The target is deoxynucleotide monophosphate kinase from Ralstonia.

Target sequence: MLIGLTGPAQSGKDTAAQHLRAHHGFRQIAFADPLRAMLMAAFALTRADFEPGRKEEVLPEVGKSPRQLMQSLGTEWGRQLVHPDVWVRLAEDTILAECITNGRSVVVSDVRMENEADMIRKHGGIVIHLHRAAARRVNPHSSERGIAVHGGDIEVFNNGRPEALFEQLDAVVLAALESAEARV

Starting binder: GRERTRRIFEREARAFRRSGRRLRPPSPRTLRALRLYTAMALDAIAALLRDTDSPARLERLYRQIAARLVEIAGDPALARRYFELTLERVDR

Backbone model:
């Protein structure tokens, strides 16, 4: 089973992904995974350097934070110099390996771009739009406008207790399992 | 591609017979796992067919599916049944 999570920062994407991992055995993948791996190798960084707080700290010998390095590597090199879909194509290969070779369900936790969502739908995946009525909506910029909702997508409203979010996620997983079994 | 992949089940059937393992009825959990995996396999094949006309990539995908079906089923004959079911659904 393939799920993509999209929504603004603090909409509950990480909480949703952790629930799917812990309670449904999902493998979590991010489009940014190869970017972090490349920077870890090049600058002797660890995963801790990409955690909240530390990812904003400027690396003295480089003059850039891990976040700034990820953005320039992902955008200026990857999408602009190599190919607009380079990170999508890499993630697609990883998703197929996990789903087909390892037989695992996959959650992609950082869907931000239309081509990312399109790739998930192409593979029979479900795109879940997480919404939260928080002050973060005060900044309605194009970069955080989100992804258009398609007819097969699911919208989840995370405005209550965490258990309400988990119940909605569990219902999505159950419905998808039933649909998958009916196709066979 | 498909015929070469089918030979995987013949090889696995011979290895199964040599192992001395006895045939057992598949558990409800095993049958559910086979159905869920088959659904993912169908989606992967459909996506590959939309994106490319590469016989080599399709054959590689079939071999990966066959190998995983054998692992889930434990019984090569049962695994082959689900492989053929997958191909029937693709051809619809």
């Amino acid at each position: 089973m393939l799920i993509g999570l999209t929504g603004p920062a603090q909409s509950g994407k990480d909480t949703a992904a952790q629930h799917l991992r812990a309670h449904h055995g999902f493998r979590q993948i991010a489009f940014a995974d190869p970017l972090r791996a490349m920077l870890m190798a090049a600058f002797a960084l660890t995963r801790a350097d990409f955690e909240p707080g530390r990812k904003e700290e400027v690396l003295p010998e480089v003059g850039k934070s891990p976040r700034q390095l990820m953005q320039s590597l992902g955008t200026e090199w990857g999408r602009q110099l190599v190919h607009p879909d380079v990170w999508v194509r890499l993630a697609e290969d990883t998703i197929l390996a996990e789903c087909i070779t390892n037989g695992r369900s996959v959650v992609v936790s950082d869907v931000r771009m239309e081509n990312e969502a399109d790739m998930i739908r192409k593979h029979g995946g479900i795109v879940i739009h997480l919404h939260r009525a928080a002050a973060r909506r005060v900044n309605p910029h194009s970069s955080e406008r989100g992804i258009a909702v398609h007819g097969g997508d699911i919208e989840v409203f995370n405005n209550g207790r965490p258990e309400a979010l988990f119940e909605q996620l569990d219902a999505v997983v159950l419905a998808a399992l039933e649909s998958a079994e009916a196709r066979v | 591609g498909r015929e070469r992949t089918r030979r995987i089940f013949e090889r696995e059937a011979r290895a199964f017979r040599r192992s001395g393992r006895r045939l057992r009825p598949p558990s409800p959990r095993t049958l559910r796992a086979l159905r869920l995996y088959t659904a993912m396999a169908l989606d992967a094949i459909a996506a590959l067919l939309r994106d490319t006309d590469s016989p080599a990539r399709l054959e590689r995908l079939y071999r990966q599916i066959a190998a995983r079906l054998v692992e889930i089923a434990g019984d090569p004959a049962l695994a082959r049944r689900y492989f053929e079911l997958t191909l029937e659904r693709v051809d619809r």

No measurements lie behind what follows: every structure and binding outcome is a computed prediction.

Is R35K a predicted upgrade over the starting binder? Arg35, in the binder's second helix, forms a salt bridge with the target's Glu181 and rests against Val184. Yes, it's an upgrade, and becomes the running best. Lys35 touches both residues without the salt bridge, and the binder's Arg68 loses a hydrogen bond to the target's Asn102 backbone. These contacts don't explain the gain.

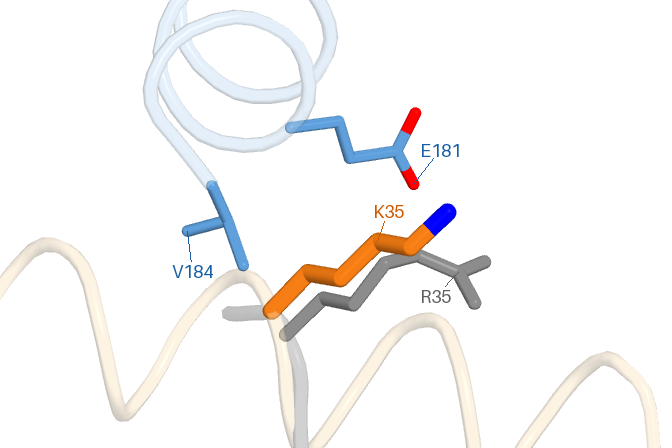
R35K beside the target's Glu181 and Val184, with the old side chain gray, the new one orange and target residues blue. Here and below, any dashes link polar atoms that lie close in one sampled model; the discussion ignores those that don't recur across predictions.

Good or bad for predicted binding: K35F? The binder's Lys35 lies against the target's Glu181 and Val184. Very bad. No reliable bound structure emerges, perhaps because a rigid, uncharged ring makes a poor neighbor for glutamate.

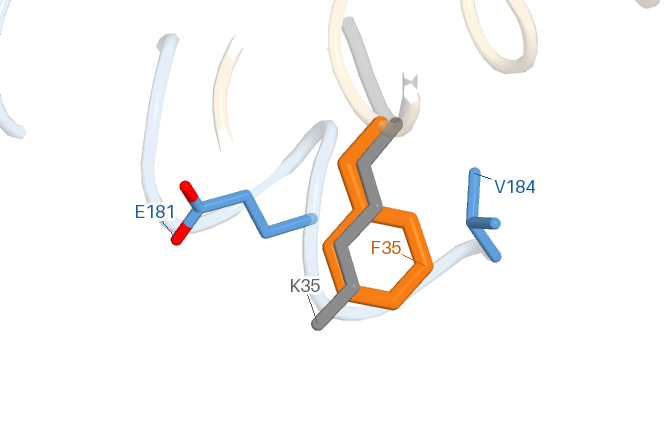
K35F overlaid on the earlier design's pose, near the target's Glu181 and Val184.

Does R68P leave the modelled target bound more firmly? Arg68, in the binder's third helix, now hydrogen-bonds to the target's Thr101 backbone and touches Asn102 and Gly103. No, far less firmly. The complex can't be modelled with confidence. Proline cannot reach as far and probably disrupts the helix.

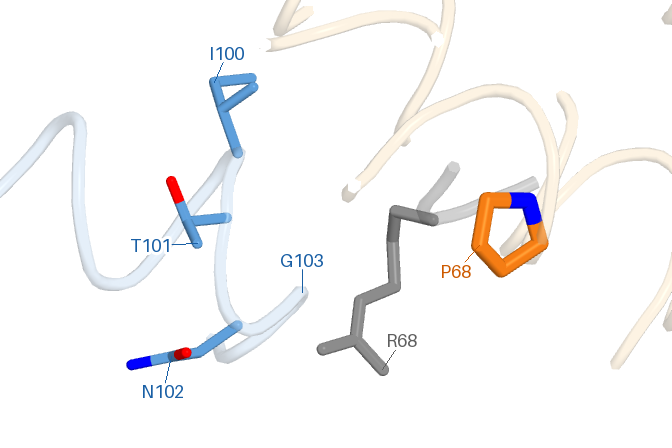
R68P overlaid on the earlier design's pose, near target residues Ile100 to Gly103.

Quick check on D43E: predicted gain, loss or wash? Asp43, in the binder's second helix, touches the target's His123 and Gly124 and pairs with Arg183. A large loss. Glu43 keeps the first two neighbors but drops the salt bridge. The charge is unchanged, so the extra carbon likely puts it out of position.

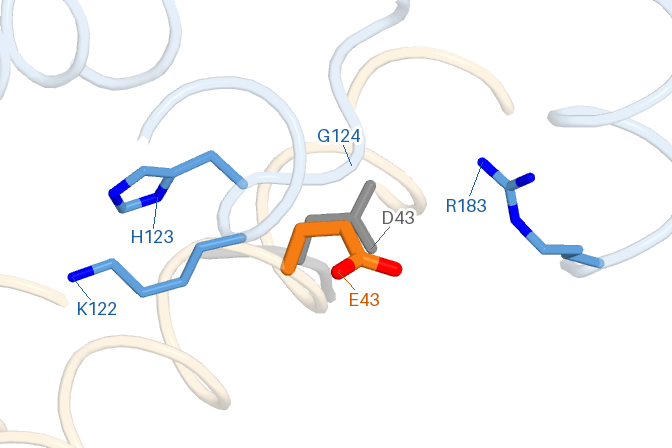
D43E among the target's Lys122, His123, Gly124 and Arg183.

Does R68K make this a better binder in the model? Arg68 still sits along the target's Thr101, Asn102 and Gly103. Yes, it does, and the change joins R35K in the running best. Lys68 keeps the backbone hydrogen bond and the Asn102 contact while letting go of Gly103. Its slimmer tip may fit this loop more easily.

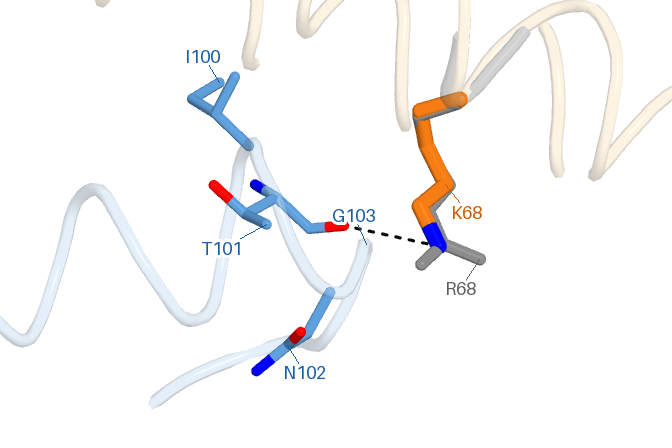
R68K alongside target residues Ile100 to Gly103.

Is M40Q a predicted upgrade over the running best? Met40, in the binder's second helix, nestles against the target's Met1 and Cys99. No, it's a sideways move, and isn't kept. Gln40 replaces those contacts with a hydrogen bond to Met1's backbone, apparently an even trade.

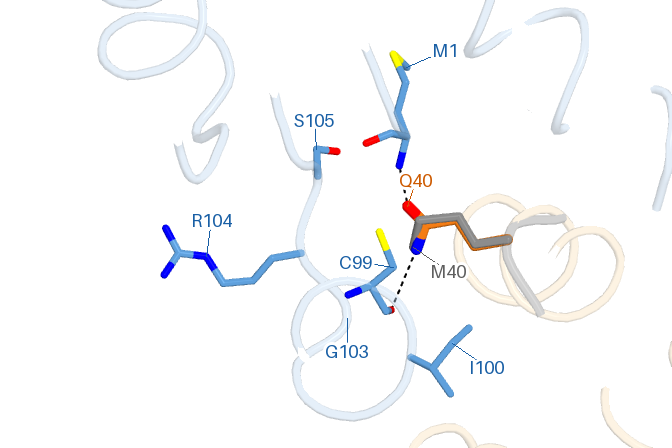
M40Q with nearby target residues, including Met1 and Cys99.

Good or bad for computed binding: A44M? Ala44, one turn further along, touches only the target's Ile100. Neither good nor bad, so alanine stays. Met44 also reaches Leu96, Cys99 and His123, and the binder's Arg57 gains a salt bridge with the target's Asp93. But binder residues Met40 and Asp43 lose touch with Met1 and His123 respectively, which may offset the gains.

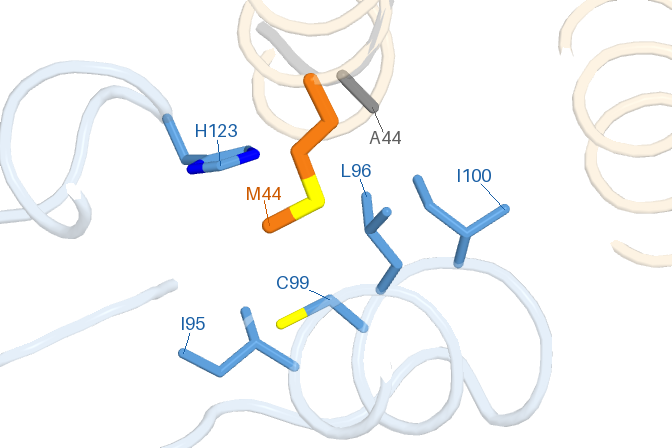
A44M among the target's Ile95, Leu96, Cys99, Ile100 and His123.

I'm curious whether L49R is expected to hold the target more firmly. Leu49, in the binder's second helix, makes no lasting contact with it. No, about as firmly, and the running best stands. Arg49 finds no partner on the target either, which probably explains the indifference.

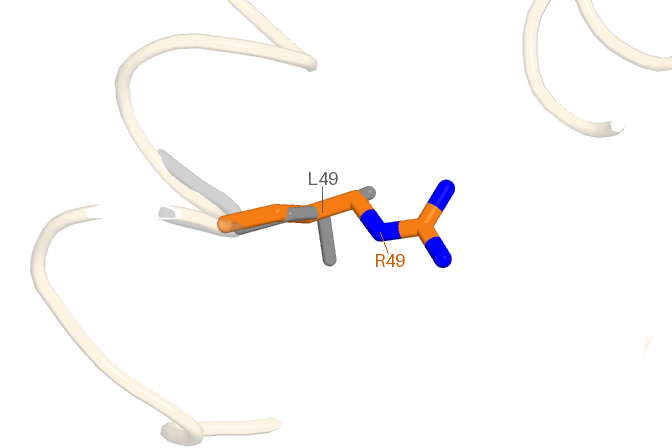
L49R, with no target residue close enough to draw.

Predicted gain, loss or wash for Y37H? Tyr37, in the binder's second helix, hydrogen-bonds to the target's Ile100 backbone and lies against Ile100 and Gly103. A large loss. His37 preserves the hydrogen bond but not the packing, suggesting that tyrosine's larger ring matters here.

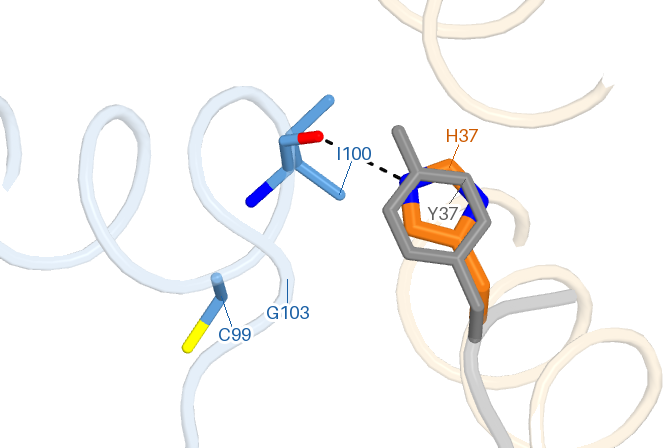
Y37H near the target's Cys99, Ile100 and Gly103.

Does A44M/V70P make for a better binder in the model? Ala44 touches the target's Ile100, while Val70, in the binder's third helix, has no persistent target contact. No, a much worse one, with no dependable placement on the target. Since A44M alone was neutral, suspicion falls on proline, which lacks the backbone hydrogen a helix needs.

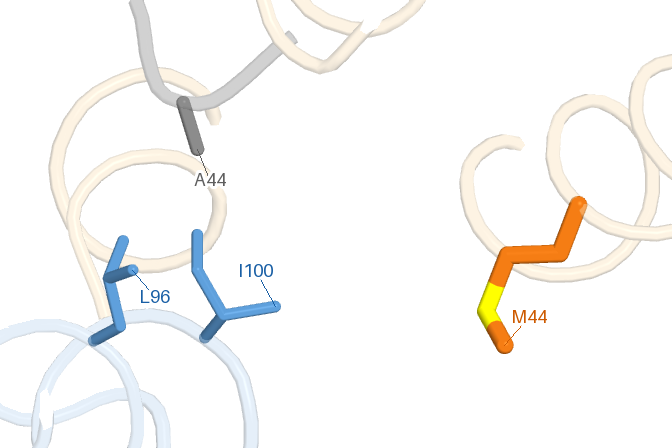
A44M from this candidate, overlaid on the earlier design's pose near the target's Leu96 and Ile100.

Is K35F a predicted upgrade now that the binder carries Lys68? Lys35 still contacts the target's Glu181 and Val184. No, it's a steep downgrade. This time Phe35 is modelled against both residues, so simply touching them seems insufficient. A flexible, positive side chain probably suits the glutamate better.

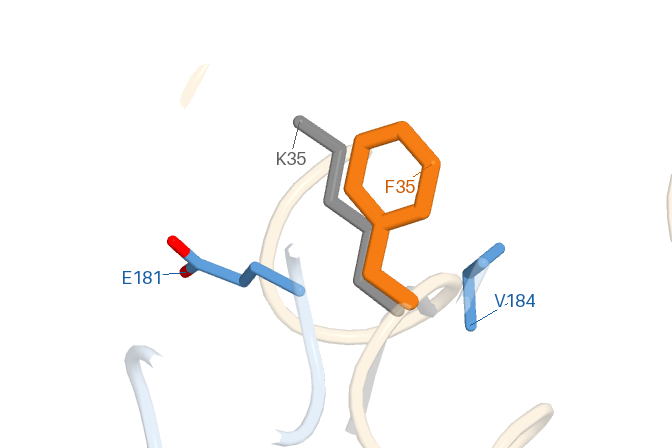
K35F beside the target's Glu181 and Val184.

Good or bad for predicted binding: T38A/D43P? In the binder's second helix, Thr38 touches the target's Val184, and Asp43 meets His123, Gly124 and Arg183. Very bad. Ala38 still reaches Val184 and Pro43 still meets His123 and Gly124, but the Arg183 salt bridge is gone. That loss and a proline within the helix are plausible causes, though neither change was tested alone.

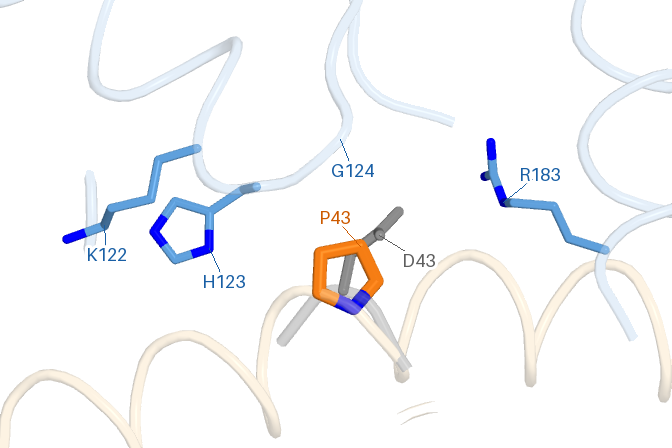
D43P from this candidate, among the target's Lys122, His123, Gly124 and Arg183.

Does A44M/L61Y leave the modelled target bound more firmly? The binder's Ala44 and Leu61, on neighboring helices, both touch the target's Ile100. Yes, more firmly, and both changes enter the running best. Met44 spreads across Leu2, Leu96, Cys99, Ile100 and His123, while Tyr61 covers Leu96 and Ile100. The binder's Leu48 also reaches Leu96, and its Arg57 pairs with Asp93. Fuller burial of this hydrophobic patch likely helps. A44M alone was neutral, so Tyr61 appears to contribute, but whether it needs Met44 is untested.

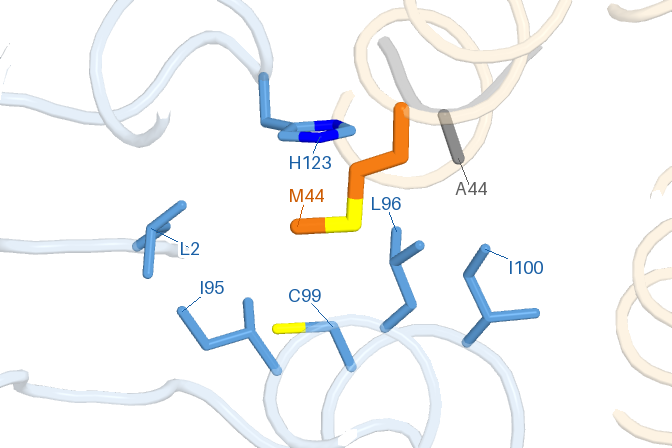
A44M from this candidate, among target residues including Leu2, Leu96, Cys99, Ile100 and His123.

Quick check on M40Q in this new setting: predicted gain, loss or wash? The binder's Met40 still lies against the target's Met1 and Cys99. A wash, so methionine stays. Gln40 hydrogen-bonds to Met1's backbone and this time retains Cys99. The site seems to accept polar and greasy side chains of similar length.

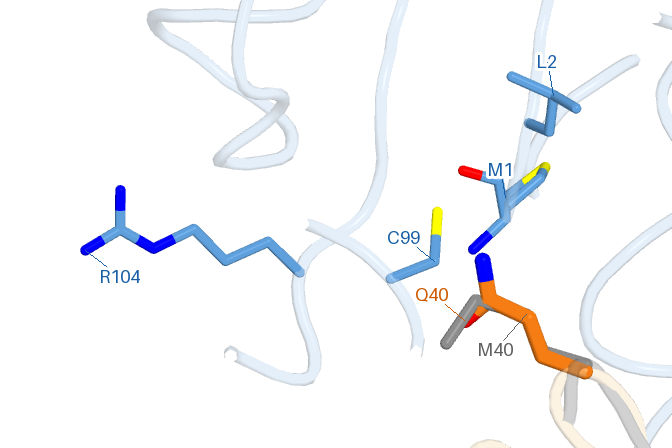
M40Q near the target's Met1, Leu2, Cys99 and Arg104.

Does K35Y/A39F make this a better binder in the model? The binder's Lys35 touches the target's Glu181 and Val184, and its Ala39 faces Ala180. No, a much worse one, without a credible bound arrangement. Tyr35 may share phenylalanine's trouble at that position, and Phe39 may crowd Ala180, but their effects can't be separated.

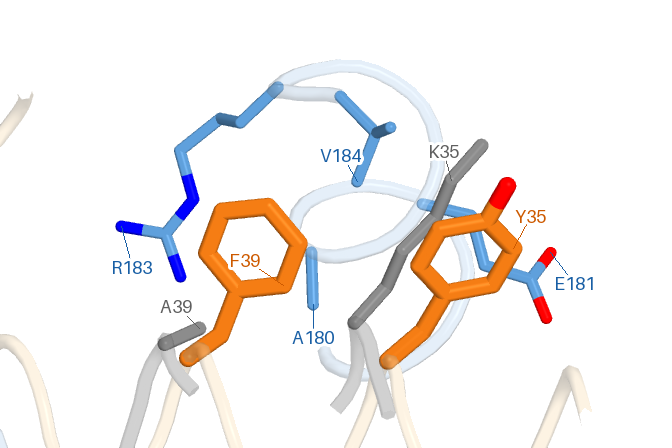
K35Y/A39F beside the target's Ala180, Glu181, Arg183 and Val184.

The best design overall carries R35K/A44M/L61Y/R68K and is predicted to bind far better than the start, with a confidently modelled interface.

Final binder: GRERTRRIFEREARAFRRSGRRLRPPSPRTLRALKLYTAMALDMIAALLRDTDSPARLERYYRQIAAKLVEIAGDPALARRYFELTLERVDR

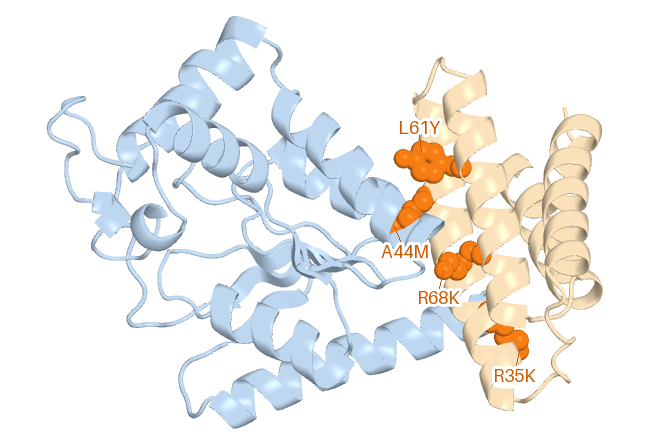
The final complex, with the target pale blue, the binder pale orange and the changed side chains as orange spheres.

For this target, the predictions favor generous hydrophobic coverage of Leu96 and Ile100, supplied by the binder's Met44 and Tyr61 together, with Tyr37 both packing against Ile100 and bonding to its backbone. Near the target's C-terminus, they favor lysine at binder position 35, beside Glu181, and a short aspartate at 43 to pair with Arg183. Lysine also beats arginine at 68, along the target's Asn102 loop. Binder position 40 accepts methionine or glutamine, and 49 accepts leucine or arginine.

The predictions argue against aromatic rings at binder position 35, histidine at 37, glutamate at 43 and prolines within the helices. Extra contacts alone don't guarantee a predicted gain, and even a change that preserves charge can be costly if its reach no longer fits.